Q: The target is the energy transducer TonB from a Deltaproteobacteria bacterium.

Target sequence: MARKLGLEGKVVVSFLLTKQGEVKEIRIEESSSHKLLDENAVDTIKKCSSLFPVPPTDVKVRLPISYRLERAFKE

Starting antibody Fv: VH: EVQLQESGAELMKPGASVKISCKATGYTVVEYPMEWIKQRPGHSLEWIGEIDQLVGREYYNEKVKGKVTFTADASSNTAYMQLSSLTSEDSAVYYCARSQFNDSYWGQGTTLTVSS VL: DIELTQSPATLSVTPGDSVSLSCRASQSILSLLHWYQQKSHESPRLLIKYASILESGIPSRFSGSGSGTDFTLSINSVETEDFGVYFCQQVFNYPLTFGGGTKLDIK

Predicted starting complex, target first:
Amino acid sequence: MARKLGLEGKVVVSFLLTKQGEVKEIRIEESSSHKLLDENAVDTIKKCSSLFPVPPTDVKVRLPISYRLERAFKE
Amino acid sequence: EVQLQESGAELMKPGASVKISCKATGYTVVEYPMEWIKQRPGHSLEWIGEIDQLVGREYYNEKVKGKVTFTADASSNTAYMQLSSLTSEDSAVYYCARSQFNDSYWGQGTTLTVSS
Amino acid sequence: DIELTQSPATLSVTPGDSVSLSCRASQSILSLLHWYQQKSHESPRLLIKYASILESGIPSRFSGSGSGTDFTLSINSVETEDFGVYFCQQVFNYPLTFGGGTKLDIK
Repeated sequence: MARKLGLEGKVVVSFLLTKQGEVKEIRIEESSSHKLLDENAVDTIKKCSSLFPVPPTDVKVRLPISYRLERAFKE
Repeated sequence: EVQLQESGAELMKPGASVKISCKATGYTVVEYPMEWIKQRPGHSLEWIGEIDQLVGREYYNEKVKGKVTFTADASSNTAYMQLSSLTSEDSAVYYCARSQFNDSYWGQGTTLTVSS
Repeated sequence: DIELTQSPATLSVTPGDSVSLSCRASQSILSLLHWYQQKSHESPRLLIKYASILESGIPSRFSGSGSGTDFTLSINSVETEDFGVYFCQQVFNYPLTFGGGTKLDIK
């Protein structure tokens, strides 16, 4: 399980979602400046690719991803 | 098995340019970030930057901006770092490395000597 | 840029001693710190990931602790193959940076 690190930031990614339901051409349009967040954003898109609604035609998606942890007291 | 094999030692004159290669086996080089690290004799390691061709990103340490260019070639499965306008301060061992997702693979290092 | 300050610069010990090496960050880096070992004429070897996670294949006498700004690499009962230079690296923010290193020498 990944650690709860309190790392916050915004990553803007883009990708092509094909009419076959495939995710291609993932790009980072705006970096969070945190290597871990940028890598996690790309990995999340790859792992969630089967969960996107399949479009009737290929579409380019631009997705802002905000990493804001709910305030939890860490022991 | 993942391995990174760098090009051989280089002896260069000031003002020249050099291109150091890092050939990957055991994985597809353009699918993972490739980092480059410099180590001058008796000094610490210095992160030069990384190329992530999968997502169209290159990051250069500001200290090397304008001196260093990263590329990667899918057909030969090789990453490259080019250094330009060489000076004696560029004399160092240069490593390529892959460390994404808790992996740690390092090339053997390329020794660059710049002398008049 | 985030500075990492390692201390001491050199540590001389006898095999069998237990030692602790310090790495201090100029700002909080959470737990996003790695430890490397470099022996003479070799590439660095990753020992500890994310402050405390032991890399596969690394002996259990190595351990790491800390978070925020203060981090420690511990070696329980140093062996002769452990002599070399140890570096910390922050992987929190670009540009990634390394500490200046601690040389572990035989006494």

A: All structures and binding outcomes here come from computed models, not measurements.

Q: Numbering each chain sequentially, how would you describe the impact of Y to I at light position 94, in CDR-L3?

A: Negative, most likely. Light Y94 rests against target S33 and K35 and forms a backbone-to-backbone hydrogen bond with S33. With isoleucine, the model cannot place the antibody reliably, so the flat ring may help seat this loop. The starting design remains the reference.

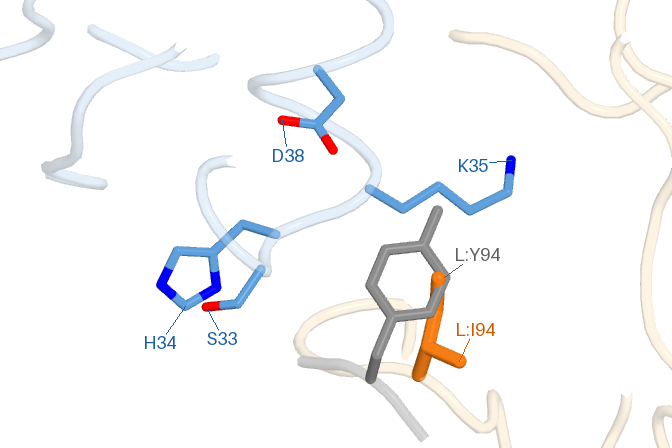
Y to I at light 94 near target S33, H34, K35 and D38, with the old side chain gray, the new one orange and the target blue. Each close-up shows one of several predicted models, with close polar atoms joined by dashes; the text counts only contacts that most of the models share.

Q: Can I order F to R at heavy position 101, in CDR-H3, without worrying about losing binding?

A: Yes, predicted binding improves. Phenylalanine only leans on target D43, whereas arginine forms a salt bridge with it, plausibly a better match for an acidic surface. Light Y50 also gains contact with target F73, while heavy V55 loses target I26. This mutant becomes the reference.

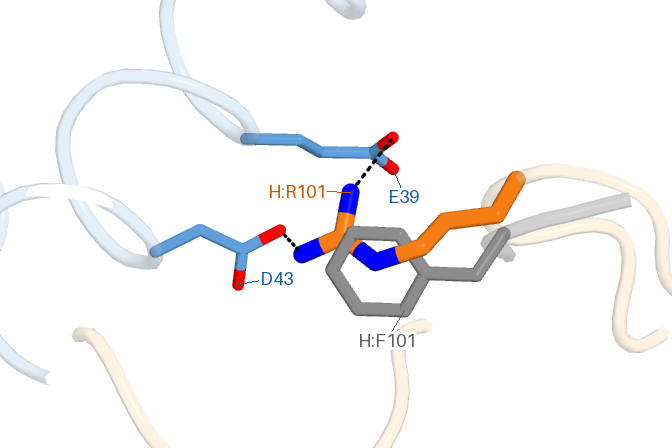
F to R at heavy 101, with target E39 and D43.

Q: Would Q to T at neighboring heavy position 100 help or hurt the interaction?

A: Hurt, according to the prediction. Glutamine lies against target E39, while the shorter, branched threonine makes no lasting contact. Light L32 picks up target L7, but light Y50 loses target F73. Branching near the backbone may suit this loop poorly.

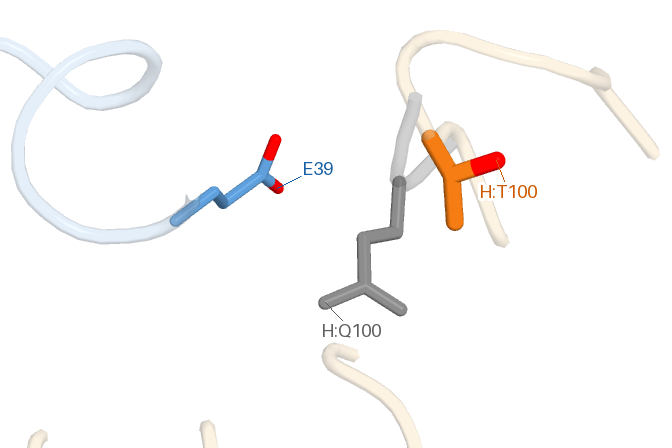
Q to T at heavy 100, with target E39.

Q: If the binder carried N to I at light position 93, in CDR-L3, would its binding get stronger?

A: Yes, it is predicted to strengthen. Asparagine touches target S33 and hydrogen-bonds to it. Isoleucine gives up that bond but covers both S33 and H34, suggesting that nonpolar coverage is worth more here. Although heavy Q100 loses contact with target E39, this mutant is the new reference.

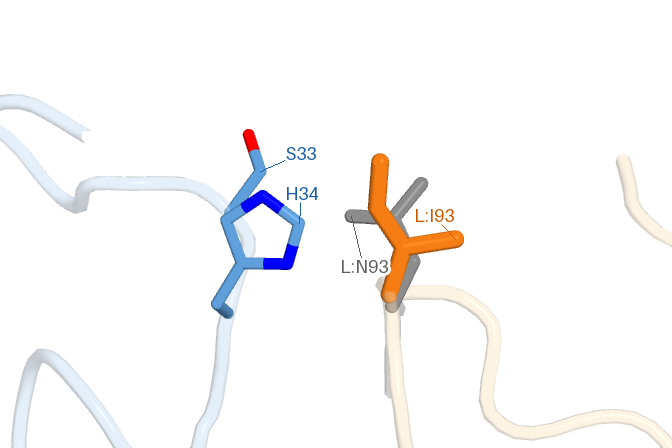
N to I at light 93, with target S33 and H34.

Q: Tell me what R to L at heavy position 57, in CDR-H2, plus Y to F at light position 94 does to affinity.

A: It lowers predicted affinity sharply. Heavy R57 lies against target I28, whereas leucine only grazes target S31 and D38. Heavy Y59 also loses its hydrogen bond to D38. Light F94 keeps the tyrosine's contacts, which hints at the heavy substitution, but neither change is isolated.

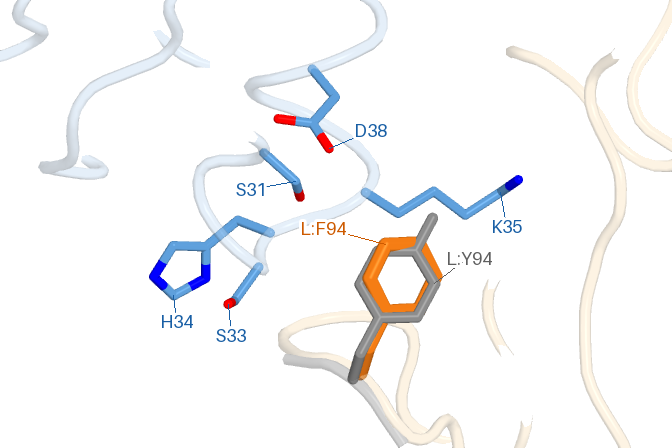
Y to F at light 94, with target S31, S33, H34, K35 and D38.

Q: Assess whether R to K at heavy position 57 with R to N at heavy position 101 is likely to gain or lose affinity.

A: Likely to lose a great deal. Heavy K57 still meets target I28, but heavy N101 only brushes target E39 and D43, giving up arginine's salt bridge to D43 and its contact with target L36. That loss is a plausible cause, though the lysine could contribute.

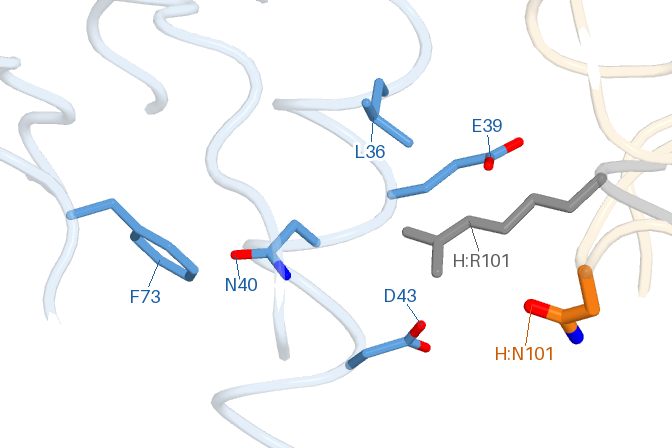
R to N at heavy 101, with target L36, E39, N40, D43 and F73.

Q: How would you describe the impact of Y to S at light position 94?

A: Strongly negative, most likely. No dependable binding arrangement emerges. Serine keeps a hydroxyl but has little surface to lay against target S33 and K35, so a hydroxyl alone apparently cannot replace tyrosine.

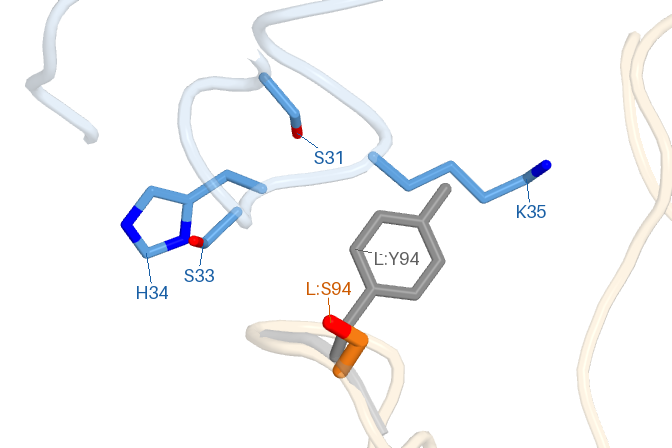
Y to S at light 94, overlaid on the earlier design's pose, with target S31, S33, H34 and K35.

Q: Can I order R to V at heavy position 101 with L to F at light position 30, in CDR-L1, without losing binding?

A: No, binding likely drops steeply. The antibody's placement becomes uncertain, so the new contacts cannot be read. Valine cannot form arginine's salt bridge with target D43, and phenylalanine might crowd the spot where leucine meets target L5 and L7. Either could be responsible.

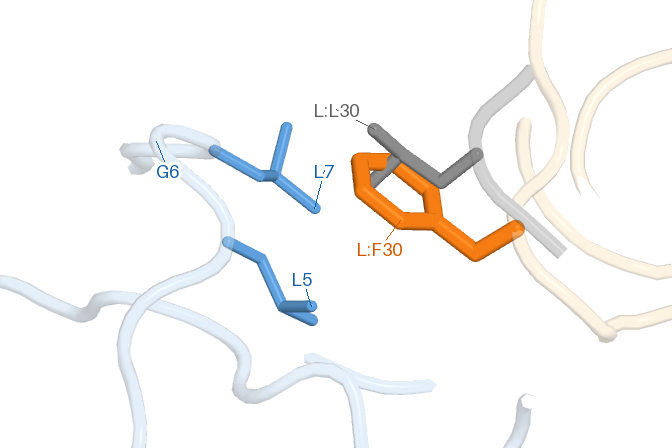
L to F at light 30, with target L5, G6 and L7.

Q: Would S to E at heavy position 99, in CDR-H3, and S to D at light position 31, in CDR-L1, help or hurt?

A: Together they are expected to hurt. Heavy S99 skims target K35, and light S31 skims target R3 and L5. Despite the positive charges nearby, neither new acid finds a stable partner. Heavy E35 gains a salt bridge with target K35, but heavy R101 loses target L36 and light L32 loses target L5.

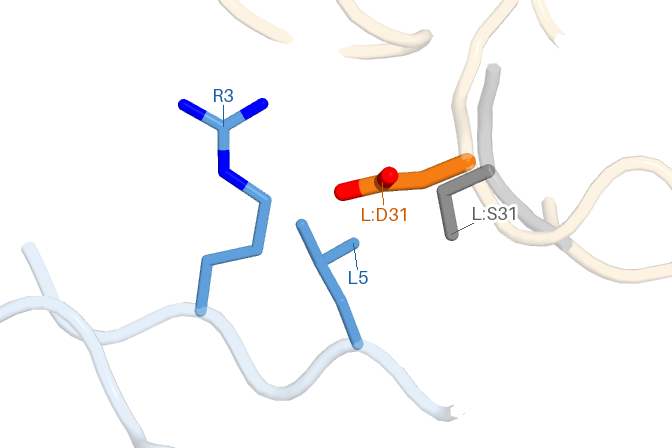
S to D at light 31, with target R3 and L5.

Q: If the binder carried only R to N at heavy position 101, would binding get stronger?

A: No, the model has it weakening greatly. Asparagine again hardly reaches target E39 and D43, and the salt bridge and target L36 contact disappear, although heavy Q100 regains E39. This substitution is therefore damaging by itself, probably because it is short and uncharged.

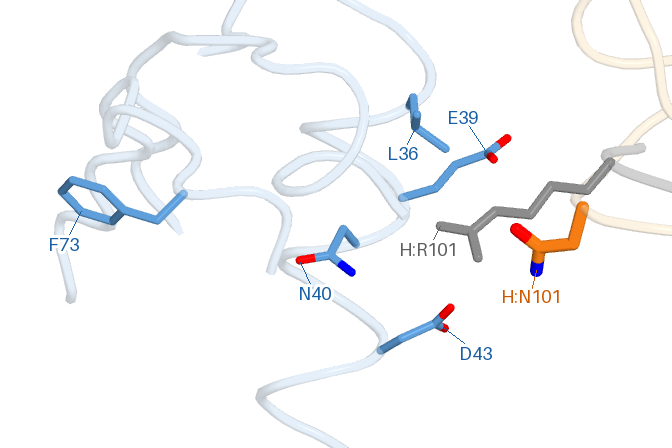
R to N at heavy 101 as a single substitution, with target L36, E39, N40, D43 and F73.

Q: Tell me what S to K at light position 31 does to affinity.

A: It lowers computed affinity by a wide margin. Serine's faint contact with target R3 and L5 gives way to nothing persistent. Light L30 also loses target L5, and heavy R101 loses target L36. Since the mutant with aspartate here also fell behind, a small neutral residue may fit best.

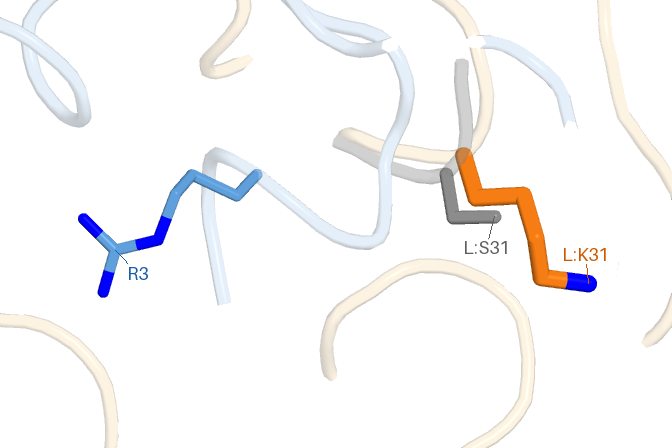
S to K at light 31, with target R3.

Q: Assess whether L to Y at heavy position 54, in CDR-H2, with L to R at light position 32, in CDR-L1, gains or loses affinity.

A: Likely to lose heavily. Heavy Y54 settles against target K46, which leucine only grazed. Light R32 leaves target L5 for target L36 and a salt bridge with E39. The whole antibody shifts, and despite some new backbone bonds, light L30 loses target L7, light F92 its bond to target H34, and heavy R101 its contact with L36. The new contacts seem not to repay that disruption.

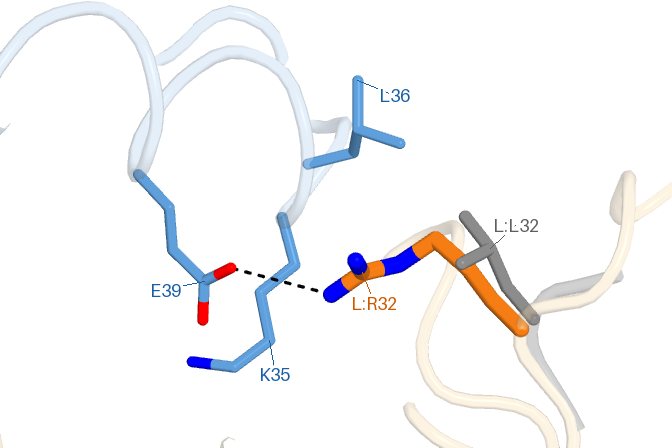
L to R at light 32, with the old binder overlaid on the new pose and target K35, L36 and E39.

Q: How would you describe the impact of reverting R to F at heavy position 101?

A: Very negative, most likely. Phenylalanine lies against target L36, E39 and N40 and makes a backbone hydrogen bond to E39, but the salt bridge with target D43 is gone. Charge pairing appears to matter more here than broad packing.

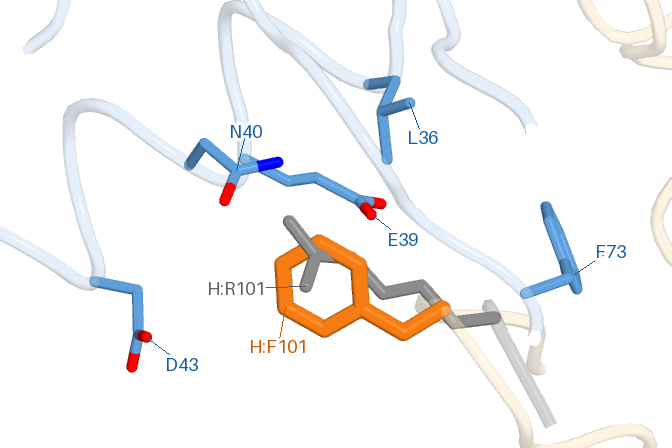
R to F at heavy 101, with target L36, E39, N40, D43 and F73.

Q: Can I order Y to T at heavy position 59, in CDR-H2, with Y to S at light position 94 without losing binding?

A: No, expect a large drop. Heavy Y59 hydrogen-bonds to target S31 and D38, and light Y94 covers target S33 and K35. Without both rings, the model finds no convincing docking. The serine already had that effect alone, so the threonine's share is unknown.

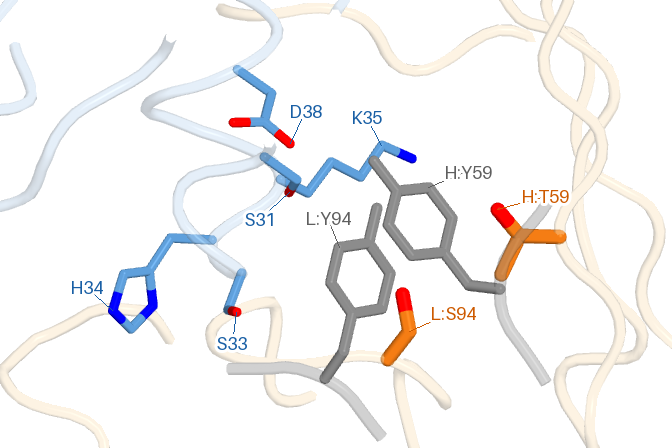
Y to S at light 94 and Y to T at heavy 59, with target S31, S33, H34, K35 and D38.

Q: Would Q to N at heavy position 100 with F to Y at light position 92, in CDR-L3, help or hurt?

A: Help, in the prediction. Heavy N100 just reaches target E39, where glutamine no longer held a contact. Light Y92 keeps phenylalanine's packing on target L7 and H34 and its backbone bond to H34. The main gains lie elsewhere: heavy R101 bonds to the backbone of target A72, light Y50 meets A72, and light K49 meets target F73. Neither substitution can be credited alone, and both enter the reference.

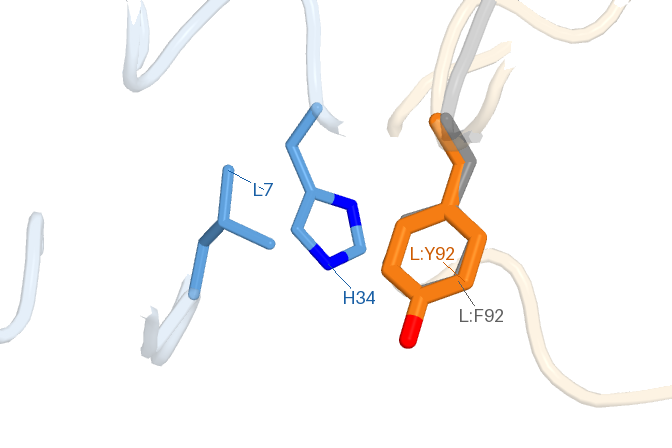
F to Y at light 92, with target L7 and H34.

Q: If the binder carried E to D at heavy position 50, in CDR-H2, and R to K at heavy position 101, would binding get stronger?

A: No, it is predicted to weaken considerably. Both salt bridges survive, heavy 50 to target K35 and heavy 101 to target D43. However, lysine lacks arginine's bond to target A72, light K49 and Y50 lose F73 and A72 respectively, and heavy Y59 loses its bond to target D38. Reach and shape may matter alongside charge, though the two effects cannot be separated.

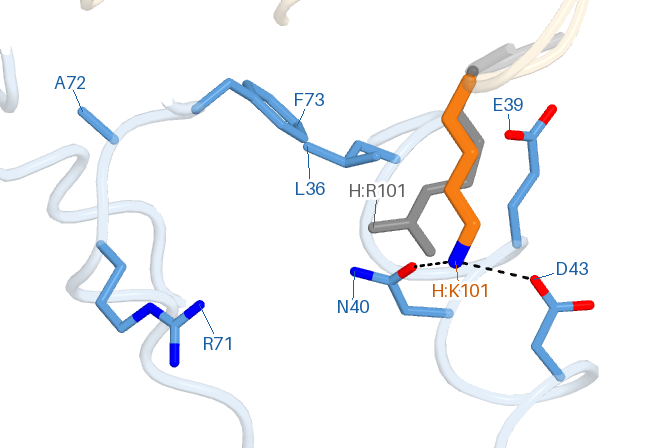
R to K at heavy 101, with target L36, E39, N40, D43, R71, A72 and F73.

Q: Tell me what L to V at light position 32 plus Y to T at light position 94 does to affinity.

A: Modelled affinity falls a long way, and no trustworthy complex forms. Valine may be too short to replace leucine against target L5 and L7, and threonine has no ring to cover target S33 and K35. Earlier mutants make the threonine a suspect without clearing the valine.

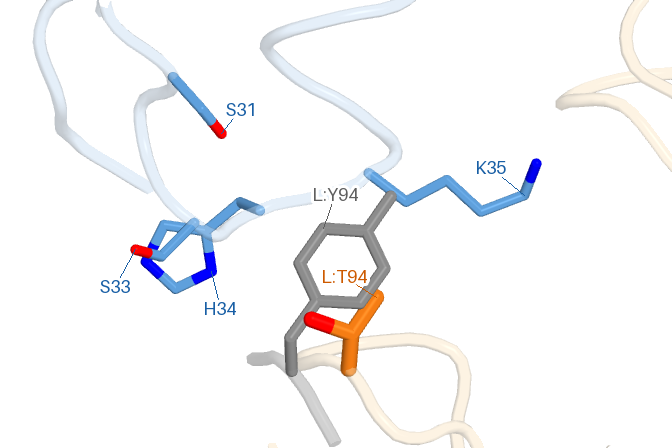
Y to T at light 94, with target S31, S33, H34 and K35.

Q: Assess whether Y to H at light position 94 is likely to gain or lose affinity.

A: Likely to lose substantially. Histidine retains the backbone bond with target S33 but not the packing on S33 and K35, and a new backbone bond from heavy S99 to K35 does not compensate. Its ring is perhaps too small or polar.

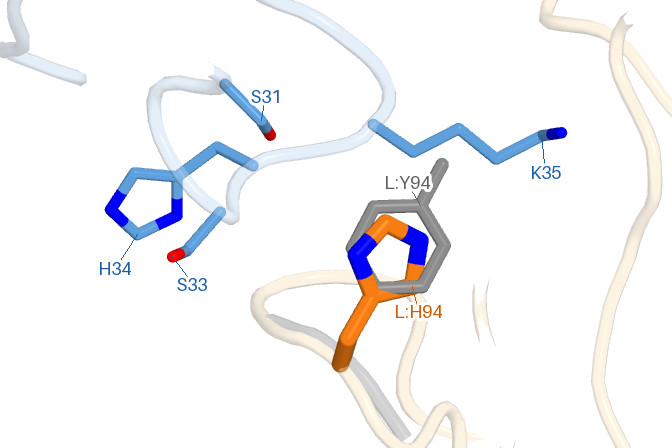
Y to H at light 94, with target S31, S33, H34 and K35.

Q: Which design comes out best overall?

A: The one with F to R at heavy 101, Q to N at heavy 100, F to Y at light 92 and N to I at light 93. It is predicted to bind far better than the start, with moderate confidence in the interface.

Final sequence: VH: EVQLQESGAELMKPGASVKISCKATGYTVVEYPMEWIKQRPGHSLEWIGEIDQLVGREYYNEKVKGKVTFTADASSNTAYMQLSSLTSEDSAVYYCARSNRNDSYWGQGTTLTVSS VL: DIELTQSPATLSVTPGDSVSLSCRASQSILSLLHWYQQKSHESPRLLIKYASILESGIPSRFSGSGSGTDFTLSINSVETEDFGVYFCQQVYIYPLTFGGGTKLDIK

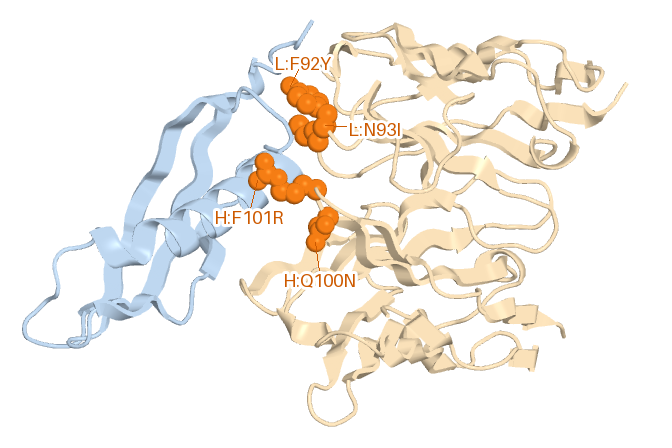
The final complex, with the target pale blue, the binder pale orange and the side chains that differ from the start as orange spheres.

Q: What does this target want from a binder?

A: The predictions favor arginine at heavy 101, pairing with target D43 while reaching L36, N40 and A72. Along target S33 to K35, they favor tyrosine at light 94, nonpolar isoleucine at light 93 and an aromatic residue at light 92, where tyrosine arrived together with heavy N100.

With less direct evidence, they support keeping light L30 and L32 against target L5 and L7, heavy E50 paired with target K35, heavy V55 and R57 on target I28, and heavy Y59 bonded to target S31 and D38.

They disfavor smaller side chains at light 94, neutral ones at heavy 101, threonine at heavy 100 and charge at light 31, especially lysine. An extra salt bridge is a poor predicted trade when existing packing is lost.